Target, a YCII-related domain-containing protein from Dothideomycetes: MAPSSAAAERAPLQEWFVICPDFDGVLEKRLKVRPEHLSRLKQDPDDFWLWGGPMLEEPIQEGKSTPPKMKGSAMLVGARTREEVVERLKNDIYVSEGVWDWDKAQIFPFKSTLRKAL

Starting nanobody binder, numbered sequentially: QVQLQESGGGLVQPGGSLRLSCAASGDISRIESTGWYRQAPGHQRELVAVKDIFGATYYTESVKGRFTISRDNARKMVYLQMNSLKPEDTAVYYCNALEIRFSRRGFSISDYWGQGTQVTVSS

The two are predicted to dock like this:
């Protein structure tokens, strides 16, 4: 029963706050790739994506005909190590298609003190 | 739990117009994006147009300026207005919707597809 003993001793999941800015001038490419990016999230562990979404150039305004431009992504993810976060996010379709500027990505260990849905 | 049904395809001469409709049934309150794809014989299905929940749109290069995607939430309809049609636009057109549902434990993602509607552009 070694695998079950080893699993009981593995490091716990921790939260990681991540900012992935987009390259300049890639909004059309982001829009093109976004359906596939979202669809592929189904393949990830159930406890990896805790929250996330696009960062916007300006707030959404009710009644405004022009949608706000997306500038990147922010997310909170569950992983045991920073290397696990990097492995998944660096291999995201947004990186391979040239949407996320991986050189500007920021990853912070995080601990949620307050959480509430809007 | 969302079902999609396309209509509005048909035979049209080059330079003509068609308006494709996609009727949705079920709960559409959590649709994150809607789109139109097309597939010509011997080719893979390709993205034509997509509109996300924020209202931003993308069009593949070959249809820019000729096609317009729109959504009417009250009627549960997605449309593709196709103008200045060319023989290379001939394909089966599919409506797609991507749903993201949130719960206290996480989220789920579902893709929904219609059965397709044939568009044929020929003289």
């Amino acid at each position: 029963m070694a695998p079950s003993s080893a699993a009981a001793e593995r490091a716990p999941l921790q939260e990681w706050f991540v900012i992935c800015p987009d390259f300049d001038g890639v909004l059309e490419k982001r829009l093109k790739v976004r359906p596939e990016h979202l669809s592929r999230l189904k393949q990830d562990p159930d406890d990896f994506w805790l929250w996330g979404g696009p960062m916007l150039e300006e707030p959404i305004q009710e009644g405004k005909s022009t949608p706000p431009k997306m500038k990147g992504s922010a997310m909170l993810v569950g992983a045991r190590t920073r290397e696990e976060v990097v492995e998944r996010l660096k291999n995201d379709i947004y990186v391979s298609e040239g949407v996320w500027d991986w050189d500007k990505a920021q990853i912070f260990p995080f601990k949620s003190t307050l959480r509430k849905a809007l | 739990q969302v079902q999609l049904q396309e209509s509005g395809g048909g035979l049209v001469q080059p330079g003509g117009s068609l308006r494709l409709s996609c009727a949705a049934s079920g709960d559409i309150s959590r649709i994150e994006s809607t789109g139109w794809y097309r597939q010509a014989p011997g080719h893979q299905r390709e993205l034509v147009a997509v509109k996300d929940i924020f209202g931003a749109t993308y069009y593949t290069e070959s249809v820019k300026g000729r096609f317009t995607i729109s959504r009417d939430n009250a009627r549960k309809m997605v449309y593709l207005q196709m103008n200045s049609l060319k023989p290379e636009d001939t394909a089966v057109y599919y409506c797609n919707a991507l749903e993201i549902r949130f719960s206290r434990r996480g989220f789920s993602i579902s893709d929904y597809w219609g059965q397709g509607t044939q568009v044929t552009v020929s003289s």

No binding was measured; all structures and outcomes here are computed predictions.

## Variant 1

Does the binder gain or lose affinity with p.Tyr58Thr, p.Ile109Asn and p.Asp111Glu?

Prediction: It loses heavily, and no reliable pose emerges. In the starting design, Tyr58 lies against target Glu28, Leu31 and Lys32, Ile109 meets target Leu41 and Lys42, and Asp111 bonds to target Ser39 and Lys42. Smaller polar residues at 58 and 109 probably sacrifice packing.

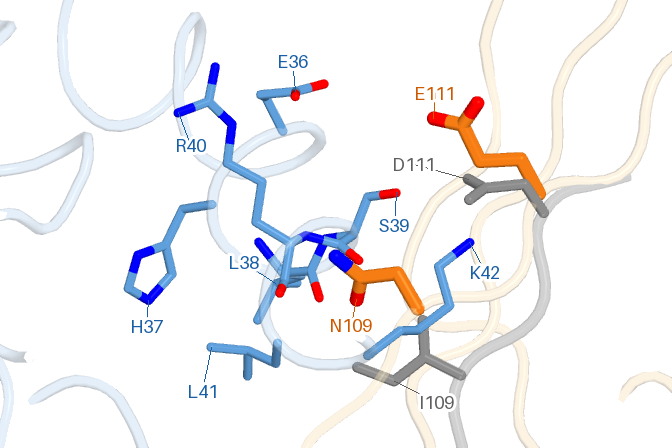
Replacements p.Ile109Asn and p.Asp111Glu, overlaid on the earlier pose near target Ser39, Leu41 and Lys42 (old side chains gray, new orange, target blue). Here and below, any dashes link polar atoms that lie close in one sampled model; the description keeps to bonds found in a majority of the models.

## Variant 2

Is the variant with p.Phe54Thr and p.Ile109Trp the better binder?

Prediction: No, far worse, with no dependable placement. Threonine may cover too little of Phe54's hydrophobic patch (target Pro54, Ile60 and Met70), while tryptophan may crowd target Leu41 and Lys42.

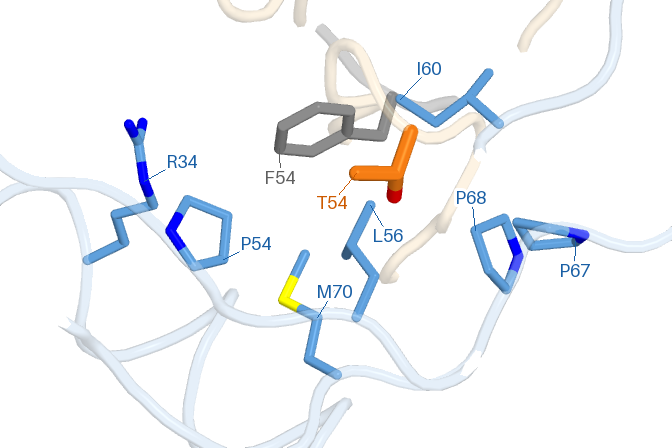
Replacement p.Phe54Thr near target Pro54, Ile60 and Met70.

## Variant 3

Do p.Phe54Leu, p.Leu98Gln and p.Ser103Asp improve or worsen binding?

Prediction: They improve it, and this becomes the working design. In CDR3, Gln98 keeps leucine's contacts with target Pro35 and Leu38 and adds hydrogen bonds to Ser39 and the Pro35 backbone, a plausible benefit. Leu54 retains only target Ile60, and position 103 has no lasting contact either way.

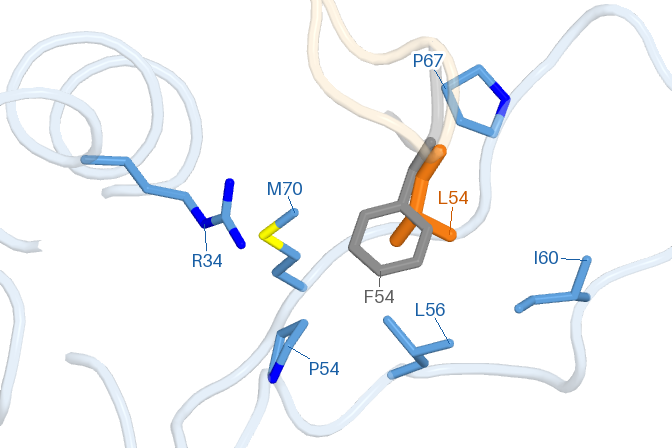
Replacement p.Phe54Leu near target Pro54, Ile60 and Met70.

## Variant 4

How does the variant with p.Glu32Pro and p.Tyr58Gly compare with the working design in affinity?

Prediction: It falls short. Pro32 trades a salt bridge with target Arg34 for a backbone hydrogen bond, and Gly58 hardly reaches target Glu28, Leu31 and Lys32. New contacts from binder Val50, Asp52 and Tyr59 apparently cannot compensate.

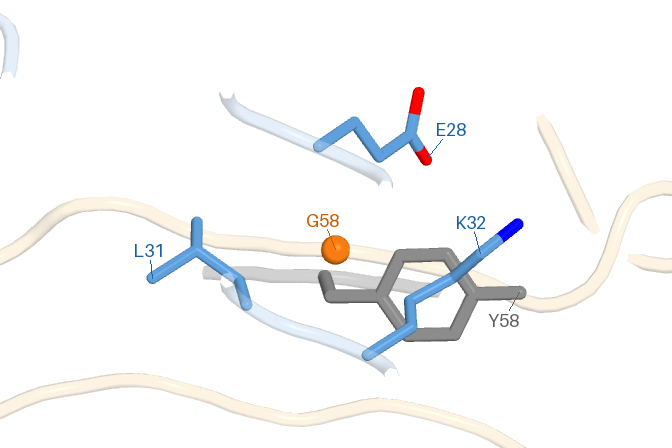
Replacement p.Tyr58Gly near target Glu28, Leu31 and Lys32.

## Variant 5

Are p.Leu54Ile, p.Ala56Val and p.Phe102Gln likely to make the binder stickier?

Prediction: No, likely less sticky. Ile54 keeps target Ile60, Val56 adds target Pro67 to its Leu31 contact, and Gln102 gains a hydrogen bond to the target's Leu50 backbone. These contacts do not explain the decline.

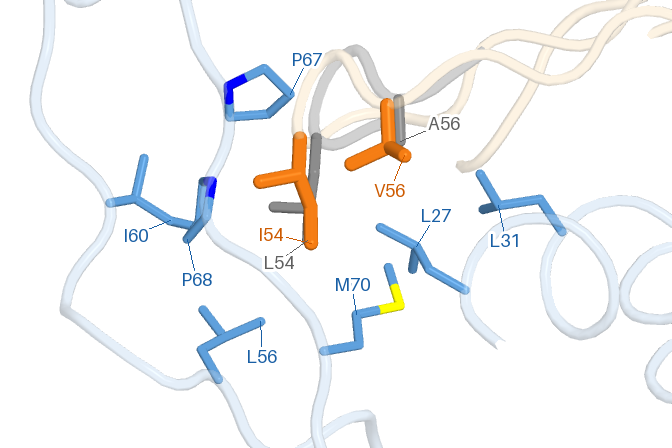
Replacements p.Leu54Ile and p.Ala56Val near target Leu31, Ile60 and Pro67.

## Variant 6

Is affinity gained or lost with p.Glu32Asp, p.Gln98Ile and p.Ser110Thr?

Prediction: Neither; it is roughly conserved, and the working design stays. Asp32 preserves the salt bridge to target Arg34, while Thr110 drops a marginal contact with target Lys42. Ile98 still meets target Pro35 and Leu38 but loses glutamine's hydrogen bonds. New packing by binder Leu54 and Ile100 may offset that.

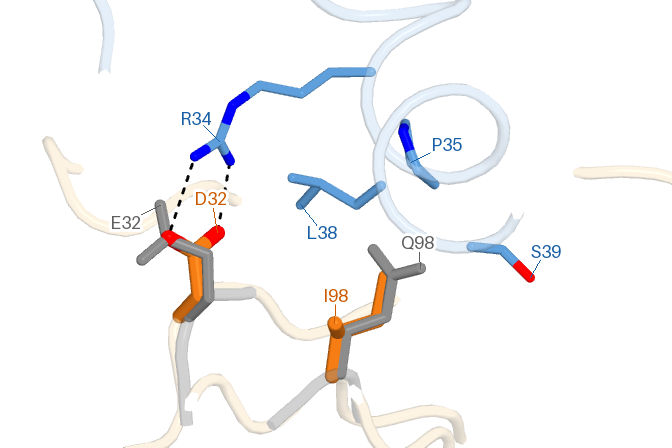
Replacements p.Gln98Ile and p.Glu32Asp near target Arg34, Pro35, Leu38 and Ser39.

## Variant 7

Do p.Val50Arg, p.Leu54Gln and p.Ile109Trp give a better binder?

Prediction: No, a far worse one, whose position is uncertain. The original residues offer nonpolar contact to target Pro35, Ile60 and Leu41, respectively. Charge, polarity or bulk could each spoil that fit. As in variant 2, a polar residue at 54 accompanies Trp109, so their effects remain entangled.

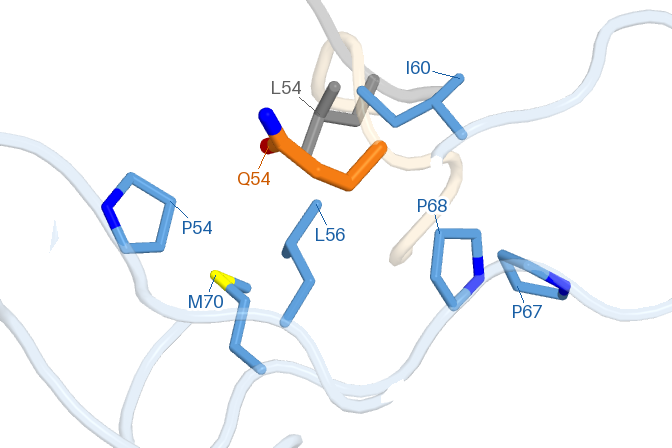
Replacement p.Leu54Gln near target Ile60 and Met70.

## Variant 8

Can you tell whether p.Ala56Ser, p.Ile109Pro and p.Asp111Asn improve or worsen binding?

Prediction: They worsen it. Ser56 still touches target Leu31, and Pro109 target Leu41 and Lys42. Neutral Asn111 keeps the hydrogen bond to target Ser39 but loses the Lys42 salt bridge, one possible cause. Proline may also constrain CDR3.

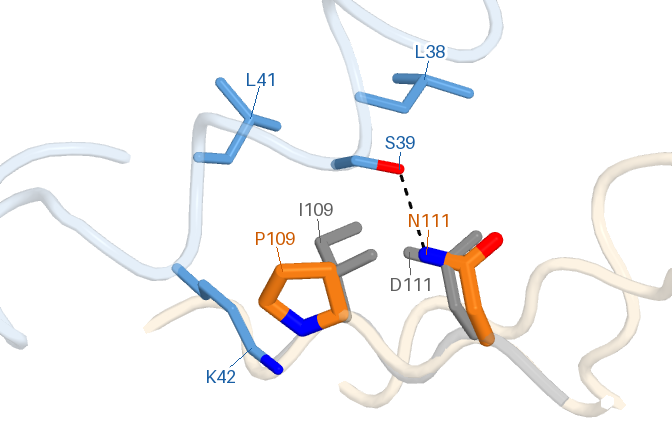
Replacements p.Ile109Pro and p.Asp111Asn near target Ser39, Leu41 and Lys42.

## Variant 9

How does affinity with p.Asp52Asn and p.Ile53Phe compare with that of the working design?

Prediction: The variant outperforms it and takes its place. In CDR2, Phe53 rests against target Arg34 and Pro54, where isoleucine had no stable contact; aromatic rings suit the flat faces of arginine and proline. Asn52, like aspartate, only grazes the target. Binder Glu32 also gains target Leu38, and Leu54 gains target Met70.

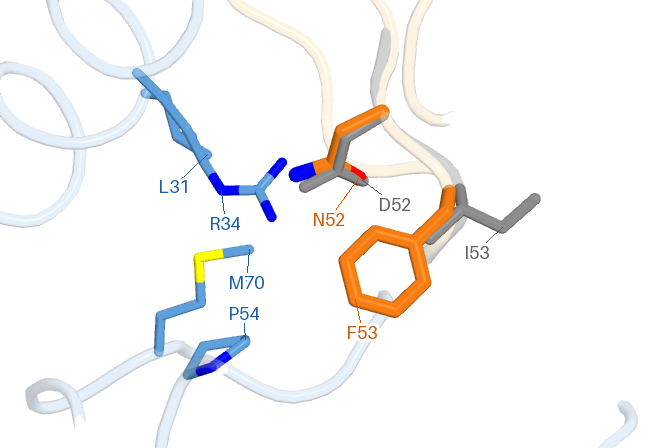
Replacements p.Asp52Asn and p.Ile53Phe near target Leu31, Arg34, Pro54 and Met70.

## Variant 10

Should p.Glu32Met, p.Ala56Tyr and p.Phe107Ile make the binder stickier?

Prediction: No, likely much less sticky, with no trustworthy pose. Methionine cannot form a salt bridge with target Arg34, tyrosine may overfill alanine's space beside target Leu31 and Pro67, and isoleucine removes the ring that met target Leu41 and Trp49.

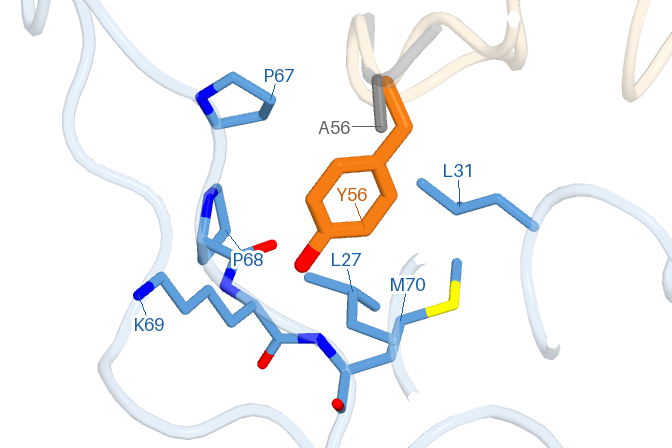
Replacement p.Ala56Tyr, overlaid on the earlier pose near target Leu31 and Pro67.

## Variant 11

Does affinity rise or fall with p.Val50Tyr, p.Ala56Thr and p.Tyr58Phe?

Prediction: Neither; it holds about level, and the working design stays. Phe58 keeps tyrosine's contacts, suggesting the hydroxyl is dispensable. Tyr50 retains target Pro35 and adds packing against Leu31 and a hydrogen bond to its backbone. However, Thr56 loses target Pro67 and Phe53 loses target Arg34, so the changes may cancel.

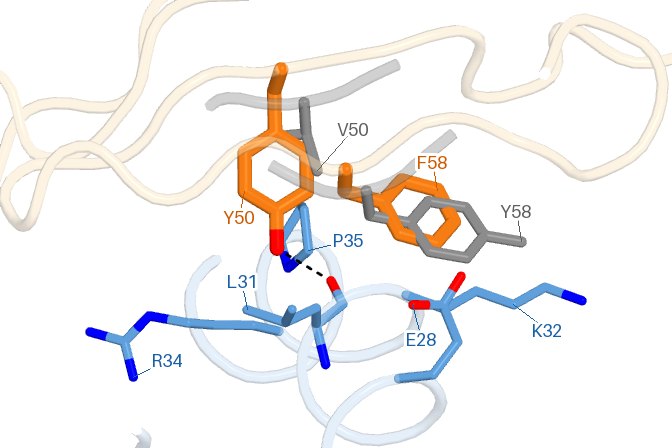
Replacements p.Tyr58Phe and p.Val50Tyr near target Glu28, Leu31, Lys32 and Pro35.

## Variant 12

Is the binder better with p.Phe53Thr and p.Tyr58Met?

Prediction: No, far worse. Thr53 lets go of target Arg34 and Pro54, while Met58 keeps target Leu31 and Lys32 but misses Glu28. Binder Glu32 and Val50 lose packing too. Removing both rings probably leaves too little broad contact with the target.

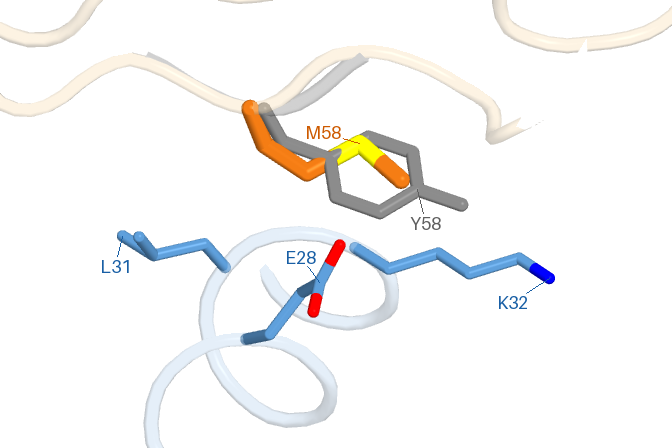
Replacement p.Tyr58Met near target Glu28, Leu31 and Lys32.

## Variant 13

Do p.Glu32Trp, p.Ile100Arg and p.Ser110Asp help or harm binding?

Prediction: They harm it greatly, leaving the pose unresolved. Tryptophan replaces the acidic partner of target Arg34 with bulk, and Arg100, where isoleucine skimmed target Leu38, may bring positive charge too near that arginine. Ser110 had no consistent contact to lose.

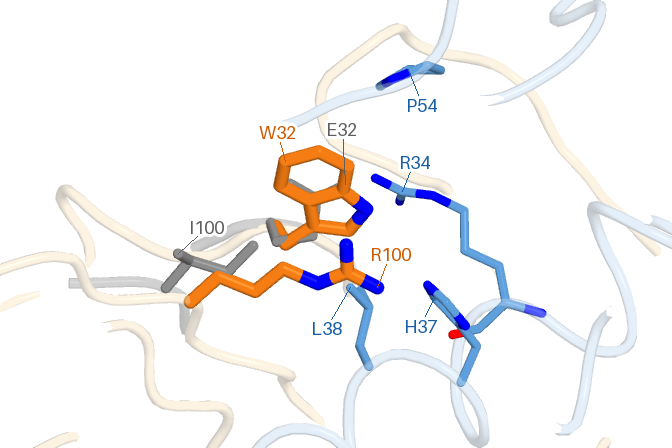
Replacements p.Glu32Trp and p.Ile100Arg, overlaid on the earlier pose near target Arg34 and Leu38.

## Variant 14

How does the variant with p.Val50Leu and p.Phe53Tyr compare in affinity?

Prediction: It falls short of the working design. Leu50 keeps target Pro35, but Tyr53 only brushes target Arg34 and Pro54. Binder Leu54 and Tyr58 lose target Met70 and Leu31, respectively, although Ile109 gains contacts. Either enlarged side chain might displace CDR2.

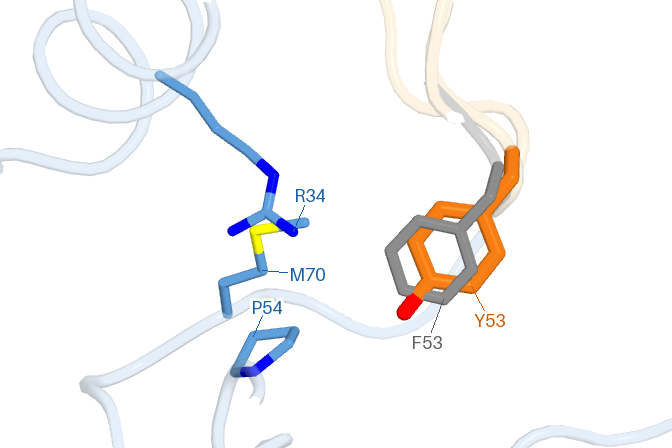
Replacement p.Phe53Tyr near target Arg34, Pro54 and Met70.

## Variant 15

Are p.Asn52Lys and p.Gly55Ser likely to make the binder stickier?

Prediction: No, likely far less sticky. Lys52 lies against target Arg34, bringing like charges together, and binder Phe53 loses both Arg34 and Pro54. Repulsion is a plausible cause, though Ser55, which loses glycine's faint contact with target Pro67, may also strain the loop.

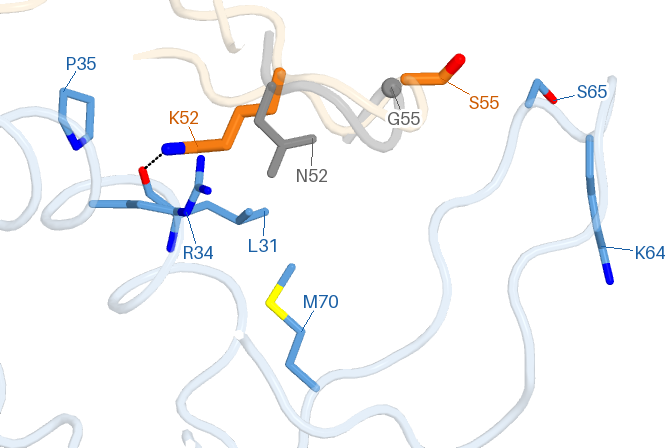
Replacements p.Asn52Lys and p.Gly55Ser near target Leu31, Arg34 and Met70.

## Variant 16

Does the binder gain or lose affinity with p.Glu32Asn and p.Thr34Val?

Prediction: It gains affinity and becomes the working design. In CDR1, Asn32 hydrogen-bonds to target Arg34, giving up glutamate's salt bridge and its packing against Arg34 and Leu38. Position 34 has no persistent target contact before or after. The contacts do not explain the gain, but the salt bridge appears dispensable.

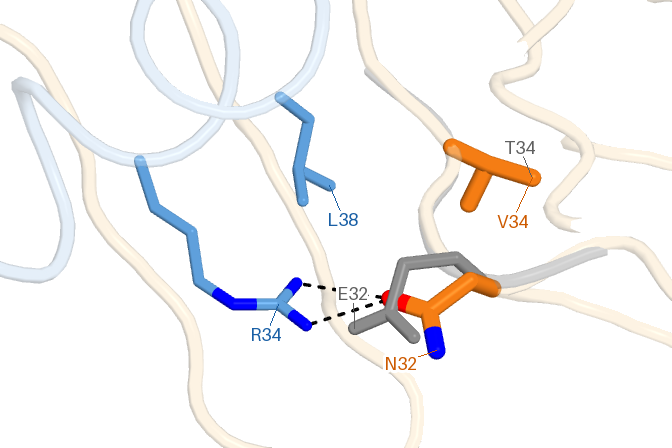
Replacements p.Glu32Asn and p.Thr34Val near target Arg34 and Leu38.

## What the predictions favor

The best design combines variants 3, 9 and 16, has a confidently modelled interface, and is predicted to bind far better than the start.

Final sequence: QVQLQESGGGLVQPGGSLRLSCAASGDISRINSVGWYRQAPGHQRELVAVKNFLGATYYTESVKGRFTISRDNARKMVYLQMNSLKPEDTAVYYCNAQEIRFDRRGFSISDYWGQGTQVTVSS

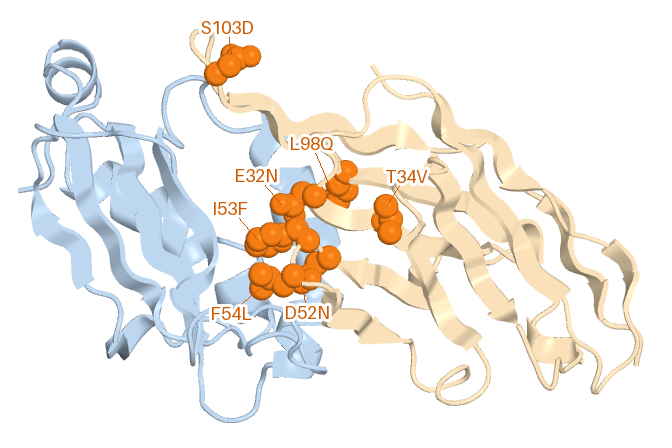
The final complex, with the target pale blue, the binder pale orange and side chains differing from the start as orange spheres.

Every variant combines replacements, so individual preferences are inferences.

In CDR2, the predictions favor phenylalanine at 53 against target Arg34 and Pro54, and an aromatic ring at 58 across target Glu28, Leu31 and Lys32. Between them, leucine suits 54 beside target Ile60 and Met70, and a small residue suits 56 beside target Leu31 and Pro67. Framework Leu47 and Lys64 meet target Lys32 and Glu28. In CDR1, a compact polar partner for target Arg34 suits position 32.

In CDR3, they favor glutamine or isoleucine at 98 against target Pro35 and Leu38. Hydrophobic Ile100, Phe102, Phe107 and Ile109 cover target Leu38, Leu50, Trp49 and Leu41, and acidic Asp111 pairs with target Ser39 and Lys42.

The predictions discourage positive charge near target Arg34, bulky residues at binder positions 32, 56 and 109, polar residues at 54, and loss of the rings at 53 and 58.